Target, an Mce-associated membrane protein from Actinomyces johnsonii: MKDSGAAESATANASGSEAPVTEDSLSDSKTSYTVASIPDDLDVQQTQVLKAYVAYDRATWEAYRDMKGTTKVESVTTGDQYQAFKKVYDERAAAGQHVEGEASTSISSVQLNPDGLSSTMTVCADETKVRLVARDGAEVSSDDLGHTISLVVSLIRNQDGWVVNSSSVEGVDQC

Starting binder, a 66-residue miniprotein: MSKEIEELVEELAEKLLEAKSFREFFSIISEYRRYFRSQGMSEDEFKEFLKLAFRRFREMKRRERQ

Predicted structure:
């Protein structure tokens, strides 16, 4: 038995309905990842969807920062989404590049589809403080950094929980 | 803007509409930047091209939701 114990975790589950999350609890200053806002009044499943997305998002930024592999991202995504991530990762690895700076996200909605097996999120990815850095420390231009990006993210439920399935750009520099 | 540039705007917007992630979205844009640079186009000219492509992309997105 996991001690319910991660006692702080057990305490959250003892409230019984929605595990409380906060922007701060989802952020990680050690890896320069910030959740700037989340919706109010999420239910238990919406909270699990949100956590899955944040786990995915943190994992991708961590991978781009440390360039030490992609296994963590693979565990939280489906095949096509993972391959899209991996293509960019591999290009940066071949060029000896990595990411620095603060990645920030704001989540404005979490919607469960009626089938209970899929969900969508609306997200603003704030990459205005993120940069791509070459092996020699010089900043490299990158079209995917330096913007705010409006996204609709699709997740699906499998036997192990929620995973990110796709993301669709709704706008650039409009959020 | 030349007829060829107008066709490239449409082409880019269509590809952006089909991208499966925002990383793929911007990878496509990077390919077009490299192409424009190879043709001797300035960064300012590429930025204007990109504004047109984003406008066209937004128009296509609106039609999809209808």
């Amino acid at each position: 038995m996991k001690d319910s114990g991660a006692a702080e975790s057990a305490t959250a589950n003892a409230s019984g309905s929605e595990a409380p999350v906060t922007e701060d609890s989802l952020s990680d200053s050690k890896t320069s990842y910030t959740v700037a806002s989340i919706p109010d009044d999420l239910d238990v499943q919406q909270t699990q969807v949100l956590k899955a997305y944040v786990a995915y998002d943190r994992a991708t930024w961590e991978a781009y920062r440390d360039m030490k592999g992609t296994t963590k991202v693979e565990s939280v995504t489906t095949g096509d989404q993972y391959q899209a991530f991996k293509k960019v990762y591999d290009e940066r690895a071949a060029a000896g590049q990595h990411v620095e700076g603060e990645a920030s996200t704001s989540i404005s909605s979490v919607q469960l589809n009626p089938d209970g097996l899929s969900s969508t999120m609306t997200v603003c990815a704030d990459e205005t403080k993120v940069r791509l850095v070459a092996r020699d420390g010089a900043e490299v231009s990158s079209d995917d950094l330096g913007h705010t990006i409006s996204l609709v993210v699709s997740l699906i439920r499998n036997q192990d929980g929620w995973v990110v399935n796709s993301s669709s750009v709704e706008g650039v520099d409009q959020c | 803007m030349s007829k060829e540039i107008e066709e490239l705007v449409e082409e880019l917007a269509e590809k952006l509409l089909e991208a499966k992630s925002f990383r793929e979205f911007f990878s496509i844009i990077s390919e077009y930047r490299r192409y424009f640079r190879s043709q001797g186009m300035s960064e300012d000219e590429f930025k204007e091209f990109l504004k047109l492509a984003f406008r066209r992309f937004r128009e296509m997105k609106r039609r999809e939701r209808q």

The site comprised target strands bearing Ile149, Leu151, Val169 and Val172, bordered by the acidic Glu127, Asp143, Asp144 and Glu170. Binder helix 2 laid Phe22, Phe25 and Phe26 on the hydrophobic residues, while helix 3 met the stretch from target Ser168 to Gln174. All structures, and all gains or losses in binding, were computed rather than measured.

Mutant 1, with leucine in place of Lys20 and asparagine in place of Ser21, was predicted to bind about as tightly as the starting binder, which remained the parent sequence. Both loop residues had only grazed the target near Ser167, and neither replacement made a lasting contact.

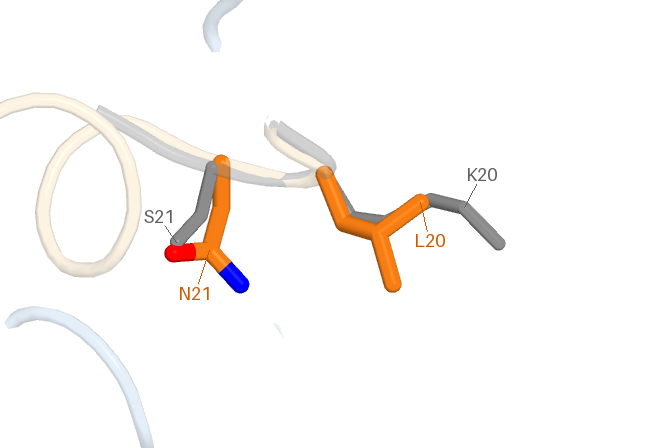
Leucine and asparagine (orange) in place of Lys20 and Ser21 (gray), with no target residue, blue elsewhere, near enough to draw. In every panel, a dashed line is a polar contact in that particular model; a bond that most other predictions lack is treated as absent in the text.

Threonine in place of Ser21 and methionine in place of Ser30 left predicted binding essentially unchanged and were not kept. Thr21 brushed target Lys87, and Met30 gave up the serine's hydrogen bond to target Asp143. The binder shifted from Asp143 toward target residues 170–172, perhaps an even trade.

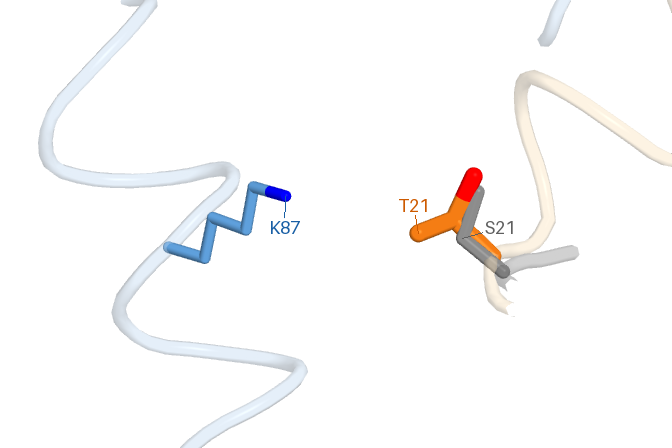
Threonine in place of Ser21, beside target Lys87.

Mutant 3 had arginine in place of Lys20 and leucine in place of Phe25; it scored level with the parent sequence and was set aside. Arg20 formed a backbone hydrogen bond with target Ser167. Leu25 still covered target Val169 but exchanged Val172 for Ile149 as the pose moved, suggesting that an aromatic ring was dispensable there.

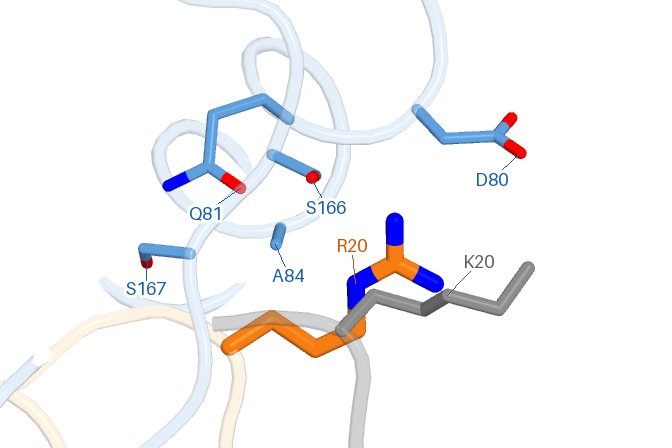
Arginine in place of Lys20, near target Asp80, Gln81 and Ser167.

Glycine in place of Ala19 and tyrosine in place of Glu31 were predicted to have little effect on binding and were dropped. Gly19 only skimmed target Ser167, and neither residue at position 31 engaged the target. The binder slid, losing contacts with target Asp143 while its Arg23 paired with target Asp57.

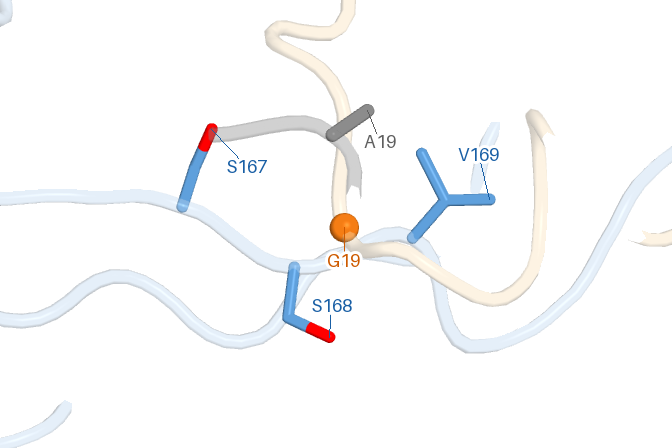
Glycine in place of Ala19, near target Ser167, Ser168 and Val169.

Mutant 5, with glutamine in place of Phe22 and valine in place of Ile29, was predicted to bind more tightly and became the parent sequence. Gln22 preserved the packing on target Ile149 and Leu151 and added a hydrogen bond to Glu127, which the phenyl ring could only lie against. Val29, like the isoleucine, rested on target Asp143. An amide plausibly suited this boundary between hydrophobic and charged surface, although neither replacement was tested alone.

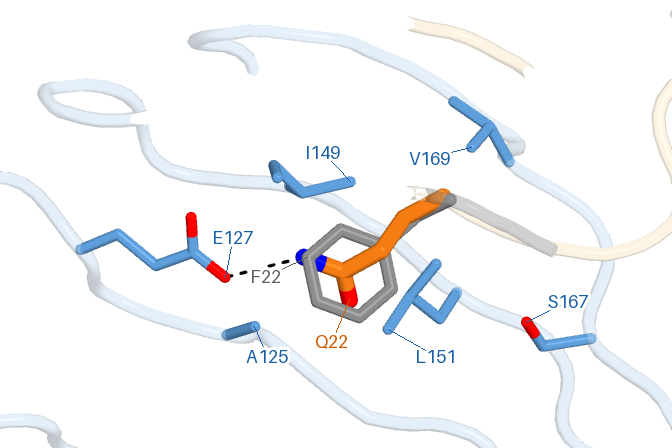
Glutamine in place of Phe22, among target Glu127, Ile149 and Leu151.

Tyrosine in place of Phe25 and proline in place of Ser30 were predicted to impair binding and were rejected. Tyr25 moved from target Val169 to Ile149, and Pro30 lost the hydrogen bond to target Asp143. The shifted binder also lost backbone-to-backbone bonds with target Ser167. Proline lacks the amide hydrogen needed within a helix and may have distorted helix 2.

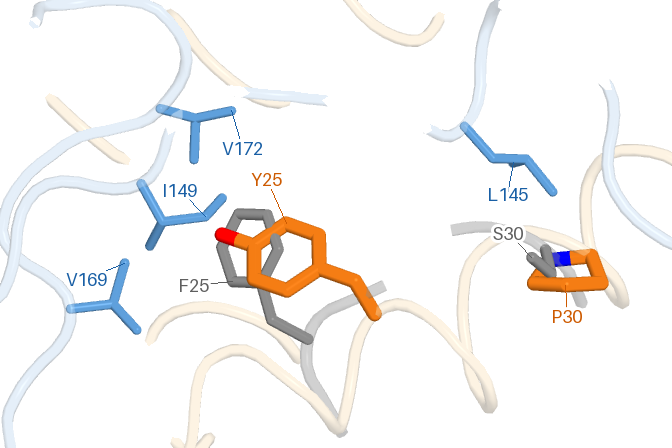
Tyrosine and proline in place of Phe25 and Ser30, with target Leu145, Ile149, Val169 and Val172.

With glutamate in place of Lys20 and arginine in place of Lys61, mutant 7 was predicted to bind much more tightly and was adopted as the parent sequence. Arg61 kept the salt bridge to target Glu170 and hydrogen-bonded to the backbone of Val169 instead of to Ser168; a guanidinium group can serve several acceptors at once. The pose changed as well. The loop bearing Glu20 released target Ser167, and Gln22 left target Glu127 and Ile149. Meanwhile, binder Arg23 and Arg33 gained salt bridges to target Glu91 and Asp173, respectively, and Val29 reached target Val172. The gain may have reflected this whole rearrangement.

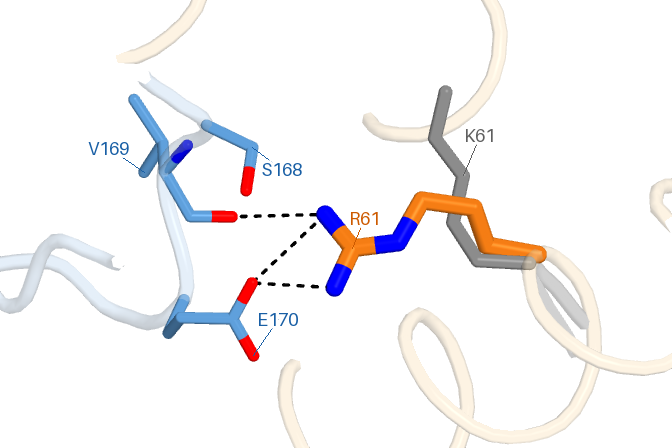
Arginine in place of Lys61, beside target Ser168, Val169 and Glu170.

Asparagine in place of Ser27 and glutamate in place of Arg58 were predicted to diminish binding sharply and were discarded. Ser27 had been marginal, whereas Arg58 had lain against target Glu170 and hydrogen-bonded to its backbone. The mutant could not be placed reliably on the target, so repulsion between the two glutamates was only a likely explanation.

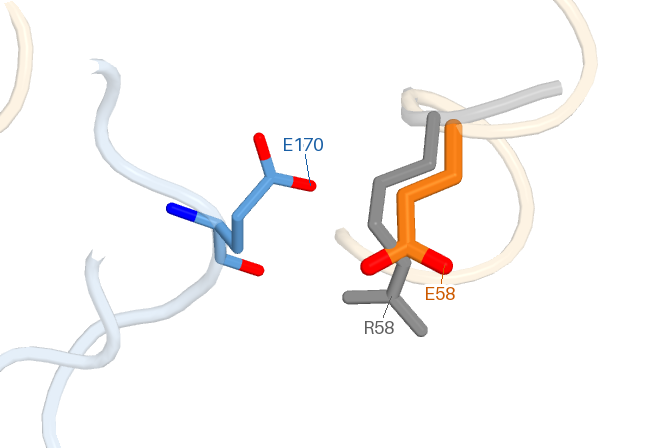
Glutamate in place of Arg58, with target Glu170.

Mutant 9, carrying lysine in place of Arg23 and threonine in place of Ser30, was comparable to the parent sequence by the score and was not pursued. Thr30 stayed at the fringe of target Asp143, but Lys23 lost the arginine's salt bridges to target Glu91 and Asp144. The contacts did not explain why this cost so little.

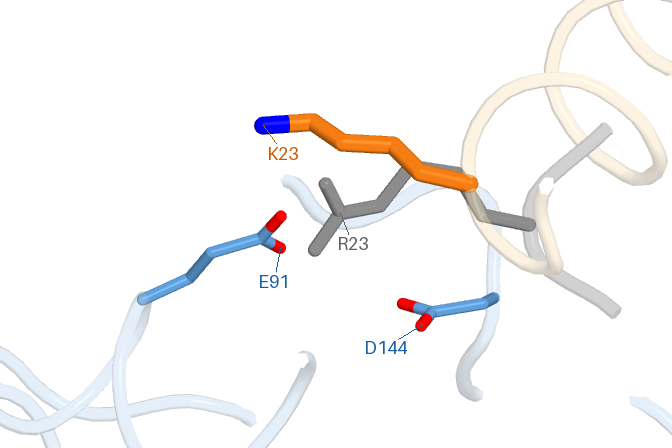
Lysine in place of Arg23, with target Glu91 and Asp144.

Tyrosine in place of Phe26 and tyrosine in place of Arg61 gave a mutant predicted to bind more weakly, and the parent sequence stood. Tyr26 retained the phenylalanine's packing and added a hydrogen bond to target Glu127. Tyr61 held neither Val169 nor Glu170 of the target, making it the likelier liability.

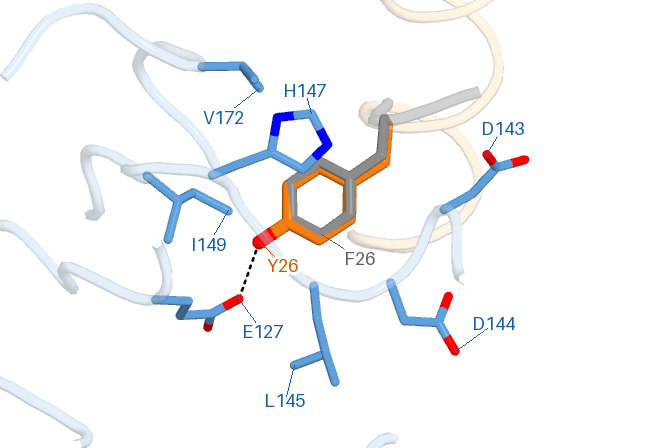
Tyrosine in place of Phe26, among target Glu127, Asp143, Asp144, His147, Ile149 and Val172.

Mutant 11, with glutamine in place of Arg33 and tyrosine in place of Phe54, was far inferior by the score and was abandoned. Neutral Gln33 lost the salt bridge to target Asp173. Tyr54 hydrogen-bonded to the backbone of target Val172 but moved off Glu170 toward Gln174, and binder Val29 lost its hold on Val172. Either the missing charge or the altered packing could have been responsible.

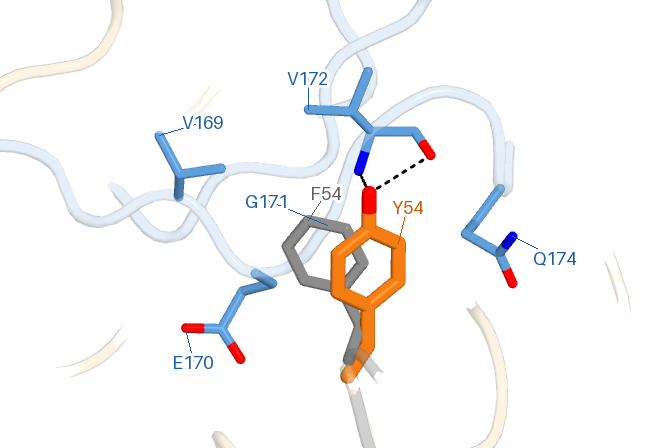
Tyrosine in place of Phe54, along target Glu170, Gly171, Val172 and Gln174.

Arginine in place of Lys47 and phenylalanine in place of Leu50 were predicted to weaken binding and were not retained. The original helix 3 residues had lightly touched the target around Gln174, and neither replacement did so steadily. The binder moved, separating Arg23, Phe26 and Val29 from target Glu91, His147 and Val172, respectively, so the effect was possibly indirect.

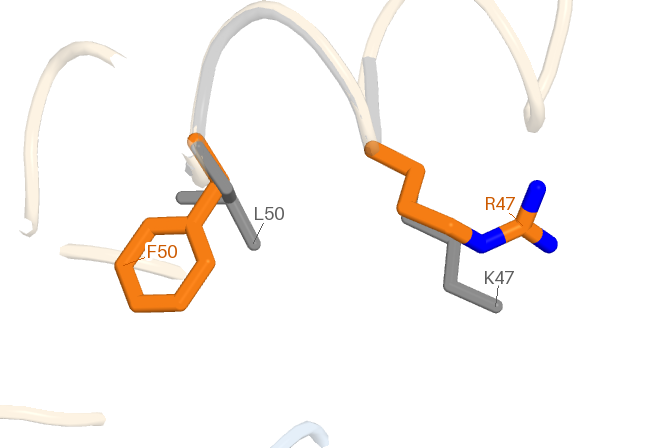
Arginine and phenylalanine in place of Lys47 and Leu50, with no target residue near enough to draw.

For mutant 13, lysine in place of Ser30 and serine in place of Arg61 were predicted to preserve binding, and the parent sequence was unchanged. Ser61 forfeited the bonds to target Val169 and Glu170, while Lys30 gained a salt bridge to target Asp143. One ion pair may have compensated for the other.

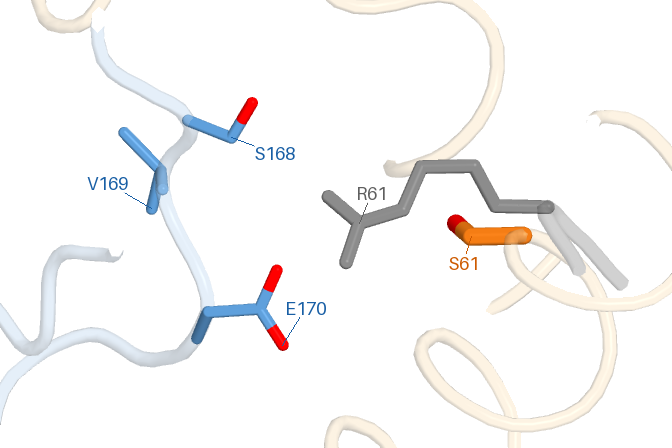
Serine in place of Arg61, near target Ser168, Val169 and Glu170.

Tyrosine in place of Phe25 and alanine in place of Phe26 were predicted to boost binding, making mutant 14 the parent sequence. Tyr25 stayed on target Val169. Ala26 still touched target Asp144 and His147 but relinquished Asp143, Ile149 and Val172, while binder Gln22 regained target Glu127 and Ile149. Removing the bulky ring may have let helix 2 settle better. The result also pointed to proline, more than Tyr25, as the problem in mutant 6.

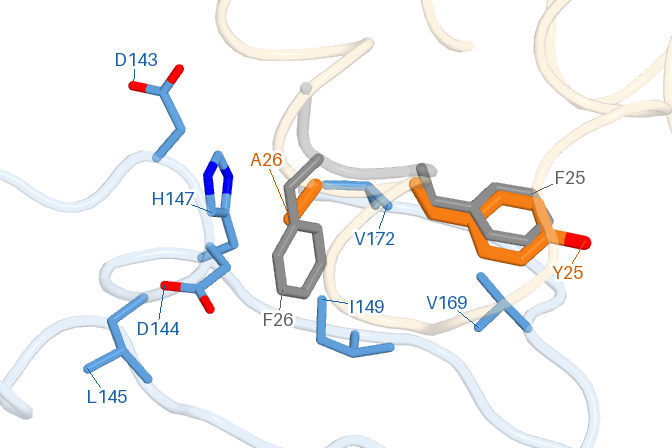
Tyrosine and alanine in place of Phe25 and Phe26, with target Asp144, His147, Ile149 and Val169.

Mutant 15, with arginine in place of Lys47 and valine in place of Arg61, was predicted to bind far more weakly and was rejected. Position 47 remained peripheral to target Gln174, while Val61 lost the bonds to target Val169 and Glu170. Unlike in mutant 13, no new salt bridge offset that loss, although Arg47 may have shared the blame.

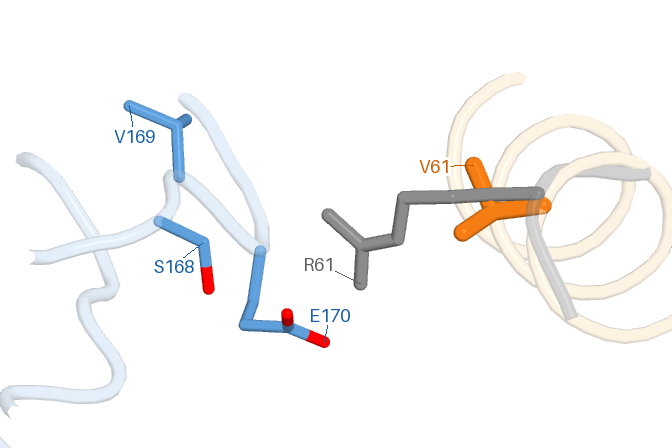
Valine in place of Arg61, near target Ser168, Val169 and Glu170.

Alanine in place of Ser27 and phenylalanine in place of Tyr35 made no clear difference to predicted binding and were left out. Position 27 only brushed target Asp143 and position 35 had no stable target contact, so neither hydroxyl appeared important.

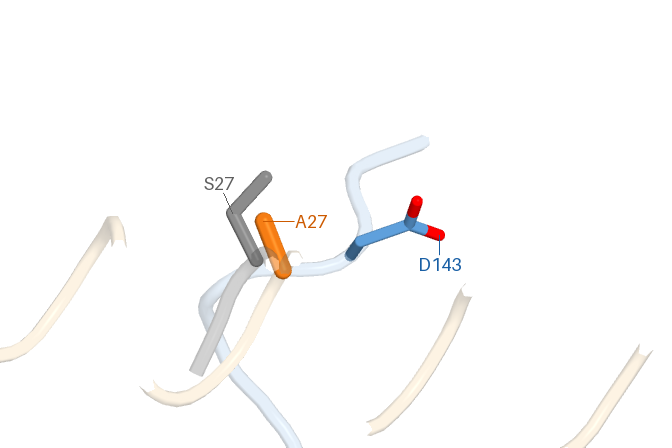
Alanine in place of Ser27, beside target Asp143.

Mutant 14 was the best design overall, far superior to the starting binder by the score and with a confidently modelled interface. It carried the replacements Glu20, Gln22, Tyr25, Ala26, Val29 and Arg61.

Final sequence: MSKEIEELVEELAEKLLEAESQREYASIVSEYRRYFRSQGMSEDEFKEFLKLAFRRFREMRRRERQ

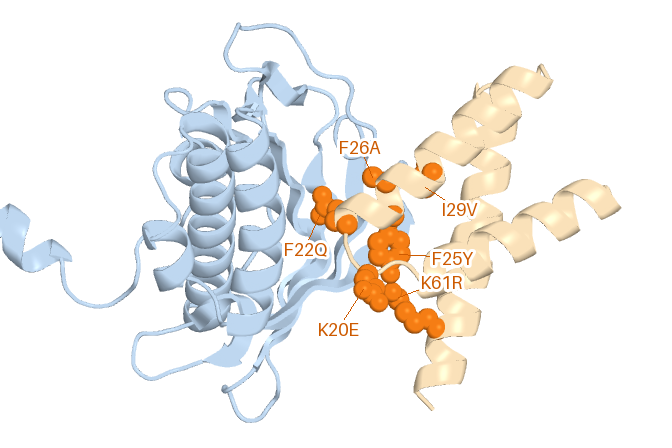
The final complex, with the target pale blue, the binder pale orange and the replaced side chains as orange spheres.

Overall, the predictions favored positive charge around the target's acidic rim. Binder Arg58 and Arg61 engaged target Glu170 and the adjoining backbone, Arg33 paired with Asp173, and Arg34 with Asp143. Binder Arg23 bridged target Glu91 and Asp144, though lysine was tolerated there. The center favored hydrophobic packing, with binder Tyr25 on target Val169, Val29 on Val172, and Phe54 across residues 170–172. Beside it, the preferred combinations placed a hydrogen-bonding glutamine at binder position 22, facing target Glu127, and a small residue at 26, against target Asp144 and His147. With the caveat that replacements were tested in pairs, the predictions argued against proline within helix 2, an acid at 58, uncompensated loss of the arginine at 33 or 61, and larger side chains at 47, 50 and 54.